Editing a minibinder against a bacterial nitroreductase domain-containing protein

The binder covered a mixed surface on its target, a bacterial nitroreductase domain-containing protein: a helix bearing aromatic and acidic side chains, a short strand, and loops rich in arginine and lysine.

Target sequence: MELKQAIELRTSNRTFINEPIPIADLKELVRRAGLAPSVNNYQPWVFYAITNSDLLNKMAVKVAAKMKEIPSNNSIAAKNVLSQVEWFATFFENAPAVIAIAMDEYESVLEMGVQMSHEEINKMRNYPDMQSAGAAIQNILLSAVDLGYGACWLSAPMIAKIELEKIIGIQPPHHLIAFVAIGKPSKVAQQKPKKNLDEIFRLIE

Starting binder sequence: DEDEELIQAANEEIQDLQDLLYGNDNDQSDVPSPNPNDDLSEEEREAAQEALQAALAAYFELRRRRNQQ

The two are predicted to dock like this:
């Protein structure tokens, strides 16, 4: 598929046909993800392709349980919002595959020369490790379109990050940062309006 | 099986109503925002919101039953 076409077609797909994804396709998605640029070319990522439906259901149960621990307003309006948020955080259990993205901590050359913590330097630099992860994850999303799949990038399940790491088997120094749910879309997704170019483009000559 | 078919149908209805009401390509949002380009009347929006809550309730009930098996 042409690059321009993949960028223009990519949208979030949250409902999938109950059909297994060939392992060869999951490997190809991860191969393309690993070609993304990263801070200092550190490539801090590990990708866990999860196809076991019972395991995905167990993961979603932990996410839902963690969400119920959050103090909330008891109004009907608040309960309705929370119900939607729970669906956004747990629908991945119904996907034929989930790629979990884990990262280790990189060490910056700057940290070796200054009296600042890693957290302070990372924040000061606008989280270059997370920017790197975003590049890798976008490669997964575009490659999914190219291979005839739909996908959705999820951060909401990370409320249960510690519990999910245990279920998946992610060990220190790696930590879980995101999911991508992947499958053949069960419905044709509609493109939604984006901001006009004049809202996001500024030229400085 | 029948429960899986019902769960799939509920998920598709939830997605359709989310796309209608919020229309967002929003992978990381904690709270959906209204679709600025929808053509819905106030009455149509309220009906769609009620349908969404019913579909969510049905989905979570079916999910709970599946998890108890």
């Amino acid at each position: 598929m042409e690059l321009k076409q993949a960028i223009e077609l990519r949208t979030s797909n949250r409902t999938f046909i109950n059909e297994p994804i060939p392992i060869a396709d999951l490997k190809e998605l991860v191969r393309r993800a690993g070609l993304a640029p990263s801070v200092n070319n550190y490539q801090p990522w590990v990708f866990y392709a999860i196809t076991n439906s019972d395991l995905l259901n167990k993961m979603a149960v932990k996410v839902a349980a963690k969400m119920k621990e959050i103090p909330s307003n008891n109004s009907i309006a608040a309960k309705n919002v929370l119900s939607q948020v729970e669906w956004f955080a747990t629908f991945f259990e119904n996907a034929p595959a989930v790629i979990a993205i884990a990262m280790d901590e990189y060490e910056s050359v700057l940290e070796m020369g200054v009296q600042m913590s890693h957290e302070e330097i990372n924040k000061m630099r606008n989280y270059p490790d997370m920017q790197s992860a975003g590049a890798a994850i976008q490669n997964i999303l575009l490659s999914a379109v190219d291979l005839g799949y739909g996908a959705c990038w999820l951060s909401a399940p990370m409320i249960a990050k510690i519990e999910l790491e245990k279920i998946i088997g992610i060990q220190p120094p790696h930590h879980l940062i995101a999911f991508v749910a992947i499958g053949k879309p069960s419905k044709v997704a509609q493109q939604k309006p984006k901001k006009n170019l004049d809202e996001i483009f500024r030229l400085i000559e | 099986d029948e429960d899986e078919e019902l769960i799939q149908a509920a998920n598709e209805e939830i997605q359709d109503l989310q796309d209608l009401l919020y229309g967002n390509d929003n992978d990381q949002s904690d709270v959906p925002s209204p679709n600025p380009n929808d053509d819905l009347s106030e009455e149509e929006r309220e009906a769609a919101q009620e349908a969404l809550q019913a579909a969510l309730a049905a989905y979570f009930e079916l999910r709970r039953r599946r998890n108890q098996q």

The 69-residue binder had two helices joined by a long loop. Both helices met target Trp87, the second also reached target Glu93, and an acidic stretch of the loop faced target Arg10 and Lys194. All structures and binding effects described here were computed, and none was measured. Each design was made from the current lead, initially the starting binder.

Design 1. I14Y/N37K/L56Y changed binder Ile14, which rested on target Trp87, Asn37, which grazed target Pro193, and Leu56, which lay against target Ser83, Gln84 and Trp87. The calculation disfavored the combination, and the binder could no longer be placed reliably. The tyrosines may have crowded Trp87, but no single edit could be blamed.

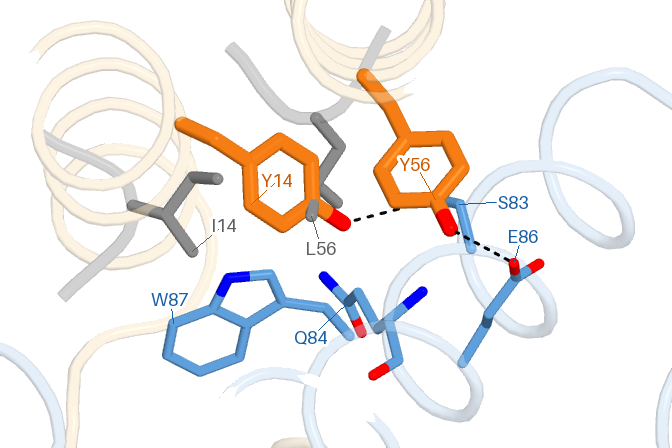
L56Y and I14Y beside target Ser83, Gln84, Glu86 and Trp87, with old side chains gray, new ones orange and target residues blue. Only one of the repeated predictions is pictured each time, with dashes for its possible hydrogen bonds; the text counts only contacts that most of the models share.

Design 2. G23A/Q28I altered the binder loop, where Gly23 brushed target Lys192 and Gln28 leaned on target Trp153. Predicted affinity was higher, and this became the current lead. Ala23 made only faint contact and Ile28 none consistently, but binder Asp19 gained packing against target Gln190 and a salt bridge to target Lys192. The benefit may therefore have come indirectly, through the shape of the loop.

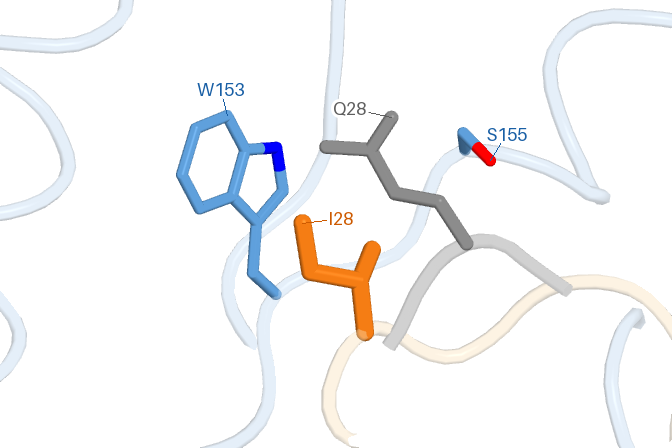
Q28I with target Trp153 and Ser155.

Design 3. Q18L replaced a glutamine in the binder's first helix that touched target Phe88. The modelled interface improved, and the edit was carried forward. Leu18 contacted both Trp87 and Phe88 of the target, whose aromatic rings probably suited a hydrocarbon side chain better than a polar amide. The binder loop also gained contacts with target Arg14, Val85 and Ala156.

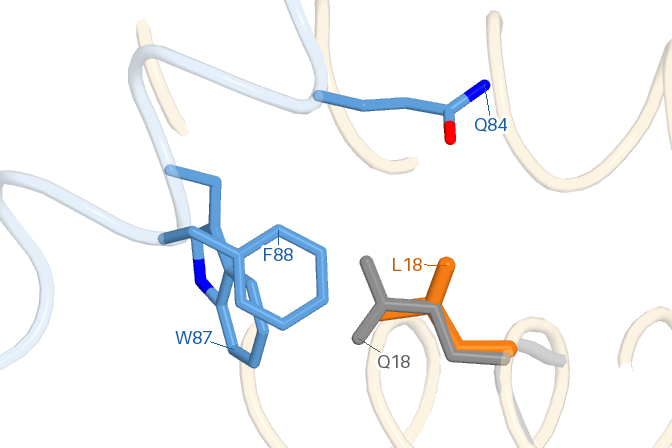
Q18L with target Gln84, Trp87 and Phe88.

Design 4. V31W/F60G enlarged binder Val31, a loop residue just within reach of target Val85, and removed the ring of Phe60, which lay against target Glu86 and Trp87. The pair was predicted to be damaging. Trp31 settled against Val85, but Gly60 held no lasting contact. Losing aromatic packing and putting a flexible glycine in the second helix plausibly outweighed any gain, although the edits were not separated.

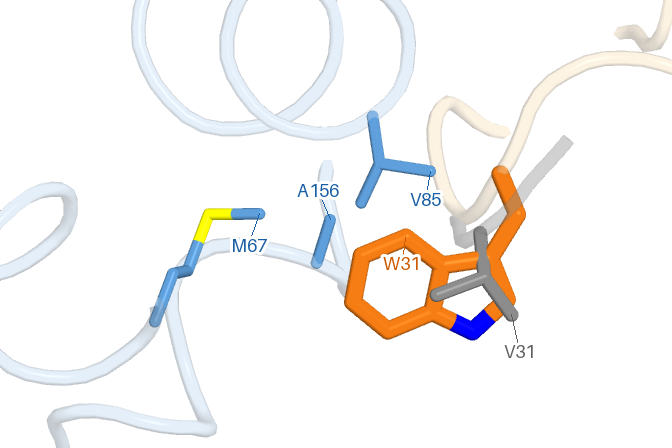
V31W with target Met67, Val85 and Ala156.

Design 5. Q15F/D27P/R66P replaced three polar binder residues. Gln15 touched target Trp87; Asp27 formed salt bridges with target Arg10 and Lys194 and hydrogen-bonded to Ser12; Arg66 engaged target Glu93 and Asn94. Predicted affinity was lower. The binder shifted, with Phe15 against target Arg14, Thr15, Lys187 and Ala189, Pro27 against target Phe88, and Pro66 disengaged. The new packing probably could not repay the lost charge pairs, and proline may also have disturbed the second helix.

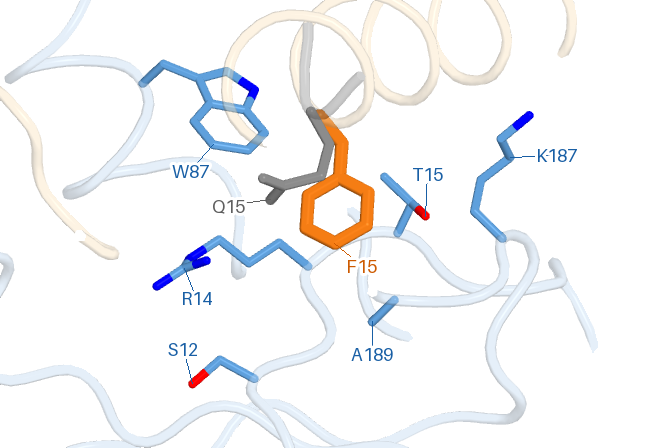
Q15F with target Ser12, Arg14, Thr15, Trp87, Lys187 and Ala189.

Design 6. S29G removed the side chain of a binder loop serine that nestled against target Phe91 and Leu154 and hydrogen-bonded to the backbone of Phe88. Its own backbone paired with target Trp153, Ser155 and Ala156. The modelled interface deteriorated. Gly29 kept none of these contacts, and nearby salt bridges rearranged, suggesting that glycine left the loop too mobile to stay seated.

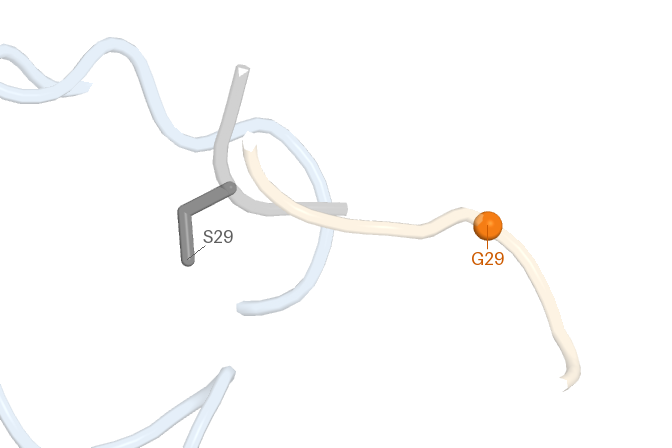
S29G, with the old binder laid onto the new pose and no target residue close enough to draw.

Design 7. Q8L changed a glutamine in the binder's first helix that skimmed target Phe16, Ile17, Asn18 and Ser186. Predicted affinity was essentially unchanged, and the edit was not kept. Leu8 only brushed Phe16, so this position was probably too peripheral for added hydrophobicity to matter.

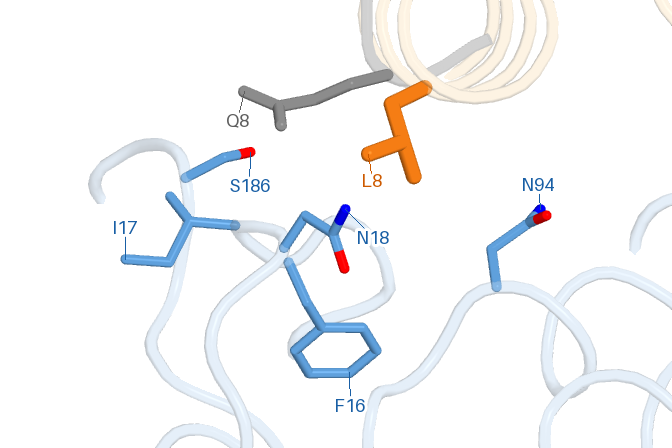
Q8L with target Phe16, Ile17, Asn18, Asn94 and Ser186.

Design 8. R63L replaced an arginine in the binder's second helix that formed salt bridges with target Glu86 and Glu93 and a hydrogen bond with Thr90. This was disfavored by the calculation. Leu63 still touched Glu93 but could make no polar bonds through its side chain, and binder Tyr59 and Arg66 lost hydrogen bonds too. This acidic patch appeared to need charge as well as bulk.

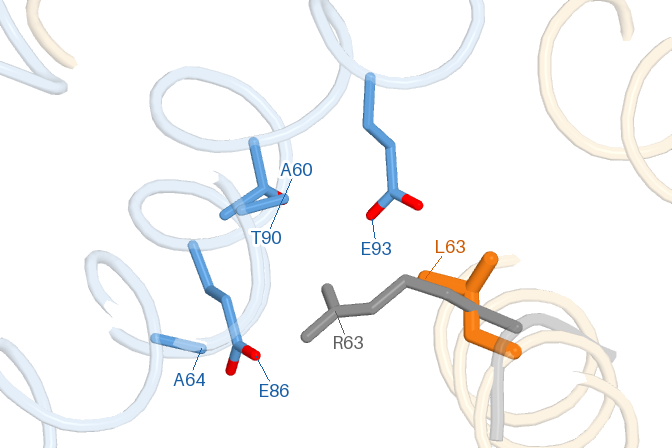
R63L with target Ala60, Ala64, Glu86, Thr90 and Glu93.

Design 9. D30V edited a binder loop aspartate in light contact with target Phe88, Ser155 and Ala156. Predicted affinity fell. Val30 merely grazed target Val81, and the loop's contacts were reshuffled, with binder Asp27 losing its salt bridge to target Arg10 and its backbone bond to Ser12. A branched, nonpolar residue may have favored a different loop shape.

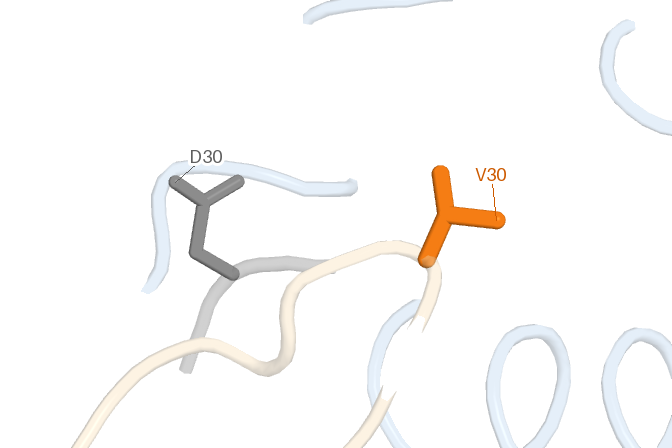
D30V, with the old binder laid onto the new pose and no target residue near enough to show.

Design 10. Y59F removed the hydroxyl from binder Tyr59, which rested on target Trp87 and hydrogen-bonded to Glu93 and Asn94. The edit was predicted to be damaging. Phe59 preserved the ring contact but not the hydrogen bonds, which implied that the hydroxyl was worth more than the contacts gained farther along the helix.

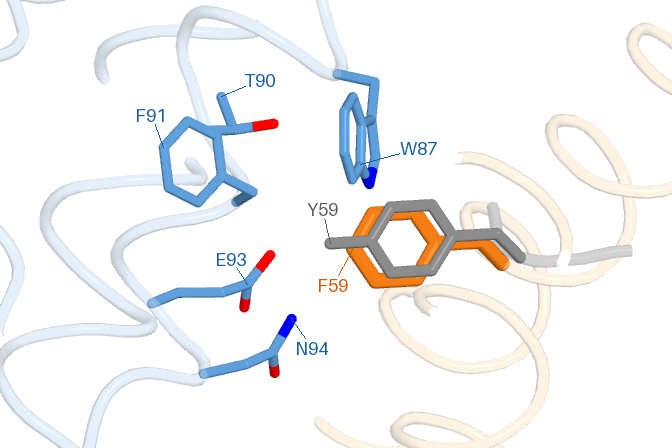
Y59F with target Trp87, Thr90, Phe91, Glu93 and Asn94.

Design 11. N11S/Q53M changed binder Asn11, hydrogen-bonded to target Trp87, and binder Gln53, which lay against target Asn80. The calculation disfavored the pair. Ser11 lost the hydrogen bond, perhaps being too short to reach, while Met53 still met Asn80. Binder Ser29 also lost its bond to target Phe88. Either edit could have been responsible.

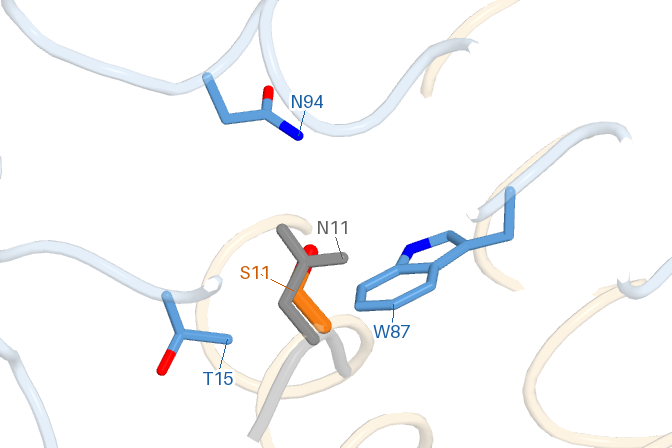
N11S with target Thr15, Trp87 and Asn94.

Design 12. L56T put a smaller, polar residue where binder Leu56 fitted against target Ser83, Gln84 and Trp87. The modelled interface deteriorated. Thr56 hydrogen-bonded to Ser83 but gave up the leucine's packing, apparently a poor exchange. Tyrosine here had also been disfavored, though only alongside other edits.

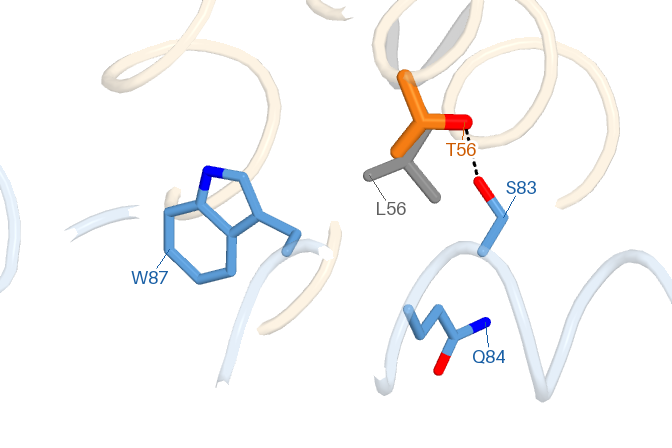
L56T with target Ser83, Gln84 and Trp87.

Design 13. D30N/N35V/N67R changed three loosely engaged binder residues. Asp30 brushed target Phe88, Ser155 and Ala156, Asn35 had no regular partner, and Asn67 skimmed target Asn57, Val61 and Glu93. The combination was predicted to be advantageous and became the current lead. Asn30 hydrogen-bonded to Ser155, which valine had not done, Arg67 met Val61 and formed a salt bridge with Glu93, and Val35 stayed free. Binder Asp19 and Tyr22 gained backbone bonds to target Lys192, while binder Ser29 and Tyr59 shed some contacts. The added polar bonds may explain the gain, but no edit was isolated.

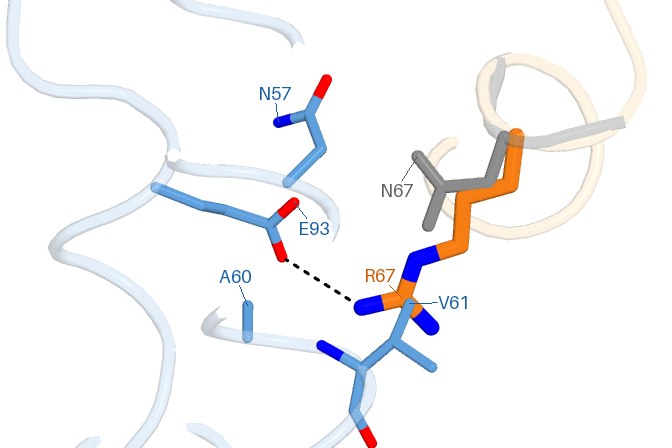
N67R with target Asn57, Ala60, Val61 and Glu93.

Design 14. S29A/Q53M revisited two binder positions. Ser29 now hydrogen-bonded to target Arg14, touched Leu154 and paired with the backbone of Trp153, Ser155 and Ala156, while Gln53 lay against target Asn80. Predicted affinity was far lower. Ala29 lost the bonds to Arg14 and Ala156 but touched target Phe91, and Met53 stayed on Asn80. The binder's backbone bonds to target Lys192 also disappeared. This result alone could not show which edit mattered.

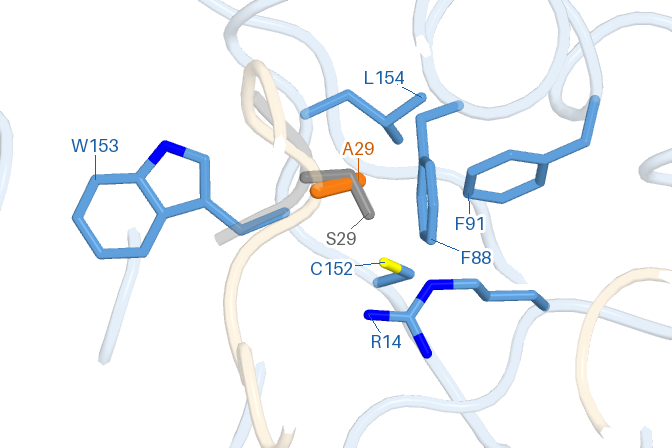
S29A with target Arg14, Phe88, Phe91, Cys152, Trp153 and Leu154.

Design 15. S29A alone removed the hydroxyl of that same binder serine, beside target Arg14 and Leu154. It was predicted to be tolerated, with no clear change, and the current lead stayed. Ala29 retained the backbone pairing and fitted against target Phe91 and Leu154. Set beside the glycine result, this suggested that a small side chain and a well-seated backbone mattered more than the hydroxyl.

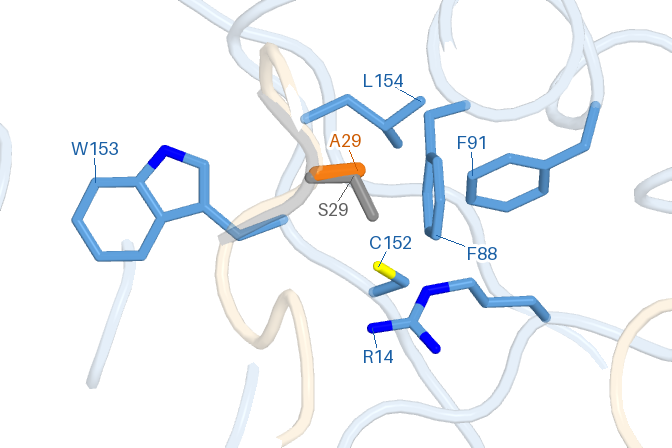
S29A with target Arg14, Phe88, Phe91, Cys152, Trp153 and Leu154.

Design 16. E4D/Q53M shortened binder Glu4, which scarcely reached target Asn18, and again replaced the glutamine next to target Asn80. The calculation strongly disfavored this design. It yielded no dependable placement of the binder, so there were no new contacts to interpret.

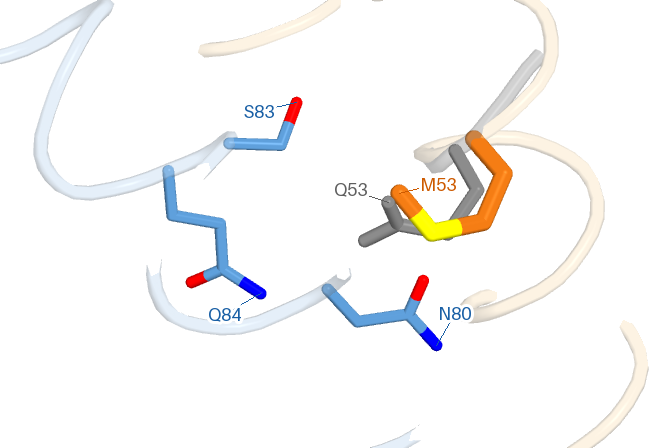
Q53M with target Asn80, Ser83 and Gln84, the variant laid onto the earlier design's pose.

Design 17. Q53M by itself changed only the binder side chain resting on target Asn80. It was predicted to be severely damaging, and the binder's position was again uncertain. This edit was thus sufficient for a large loss and probably drove those of designs 14 and 16. A polar amide may suit Asn80 better, but the modest contact did not explain so large an effect.

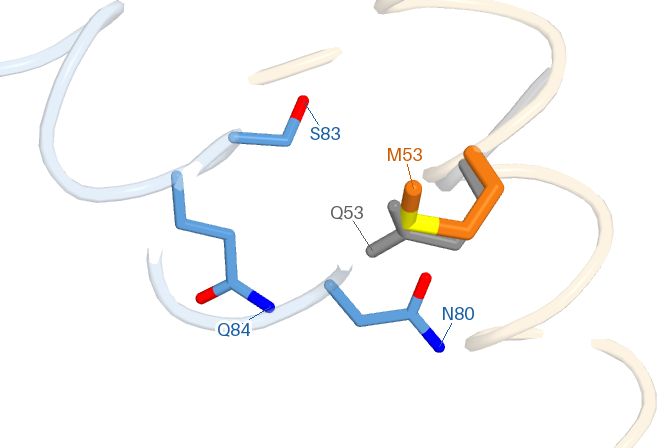
Q53M overlaid on the earlier design's pose, with target Asn80, Ser83 and Gln84.

Design 18. Y22D replaced a binder loop tyrosine whose backbone hydrogen-bonded to target Lys192. The modelled interface deteriorated sharply. The binder shifted, Asp22 found no stable partner, and binder Asp19 and Asn30 lost contacts with target Lys192 and Ser155, respectively. Since aspartate can make the same backbone bond, the cause was probably indirect, perhaps extra negative charge reshaping an already acidic loop.

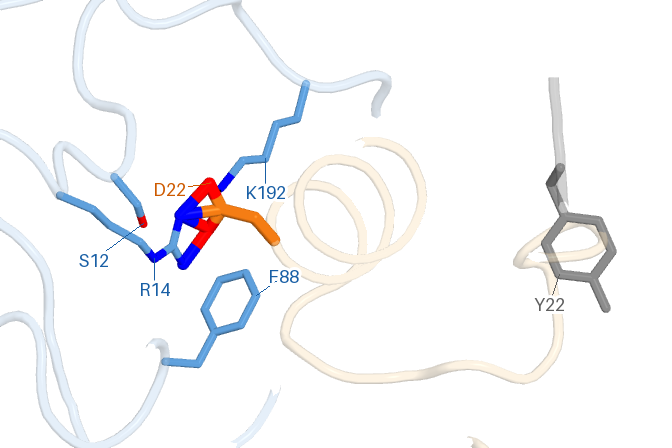
Y22D with target Ser12, Arg14, Phe88 and Lys192, the old binder laid onto the new pose.

The best design overall was design 13, which carried G23A/Q28I, Q18L and D30N/N35V/N67R. Its predicted affinity was far higher than that of the starting binder, and its interface was modelled with confidence.

Final binder sequence: DEDEELIQAANEEIQDLLDLLYANDNDISNVPSPVPNDDLSEEEREAAQEALQAALAAYFELRRRRRQQ

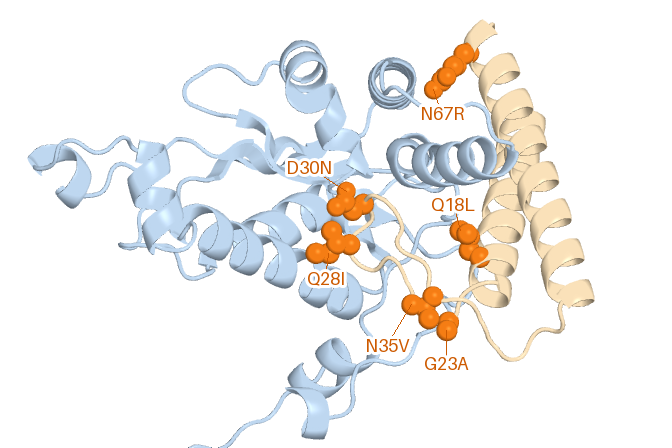
The whole final complex, with the target pale blue, the binder pale orange and side chains that differ from the start as orange spheres.

Taken together, the predictions favored nonpolar cover around target Trp87 and Phe88, supplied by binder Ile14, Leu18, Leu56, Tyr59 and Phe60. Single edits supported leucine at positions 18 and 56 and tyrosine, with its hydroxyl, at 59. Opposite target Glu86 and Glu93, they favored positive charge, most clearly binder Arg63, with Arg66 and Arg67 supported only by combined edits.

In the binder loop, the preferred arrangement placed Asp25 and Asp27 against the target's basic residues, serine or alanine at 29 for backbone pairing around target Trp153, and asparagine at 30 beside target Ser155. The predictions also favored keeping binder Tyr22 and Gln53, which appeared to matter more than their contacts suggested. They argued against aspartate at binder position 22, glycine at 29, valine at 30 and methionine at 53, and, less certainly, against tyrosines at 14 and 56, glycine at 60 and prolines in place of charged contacts.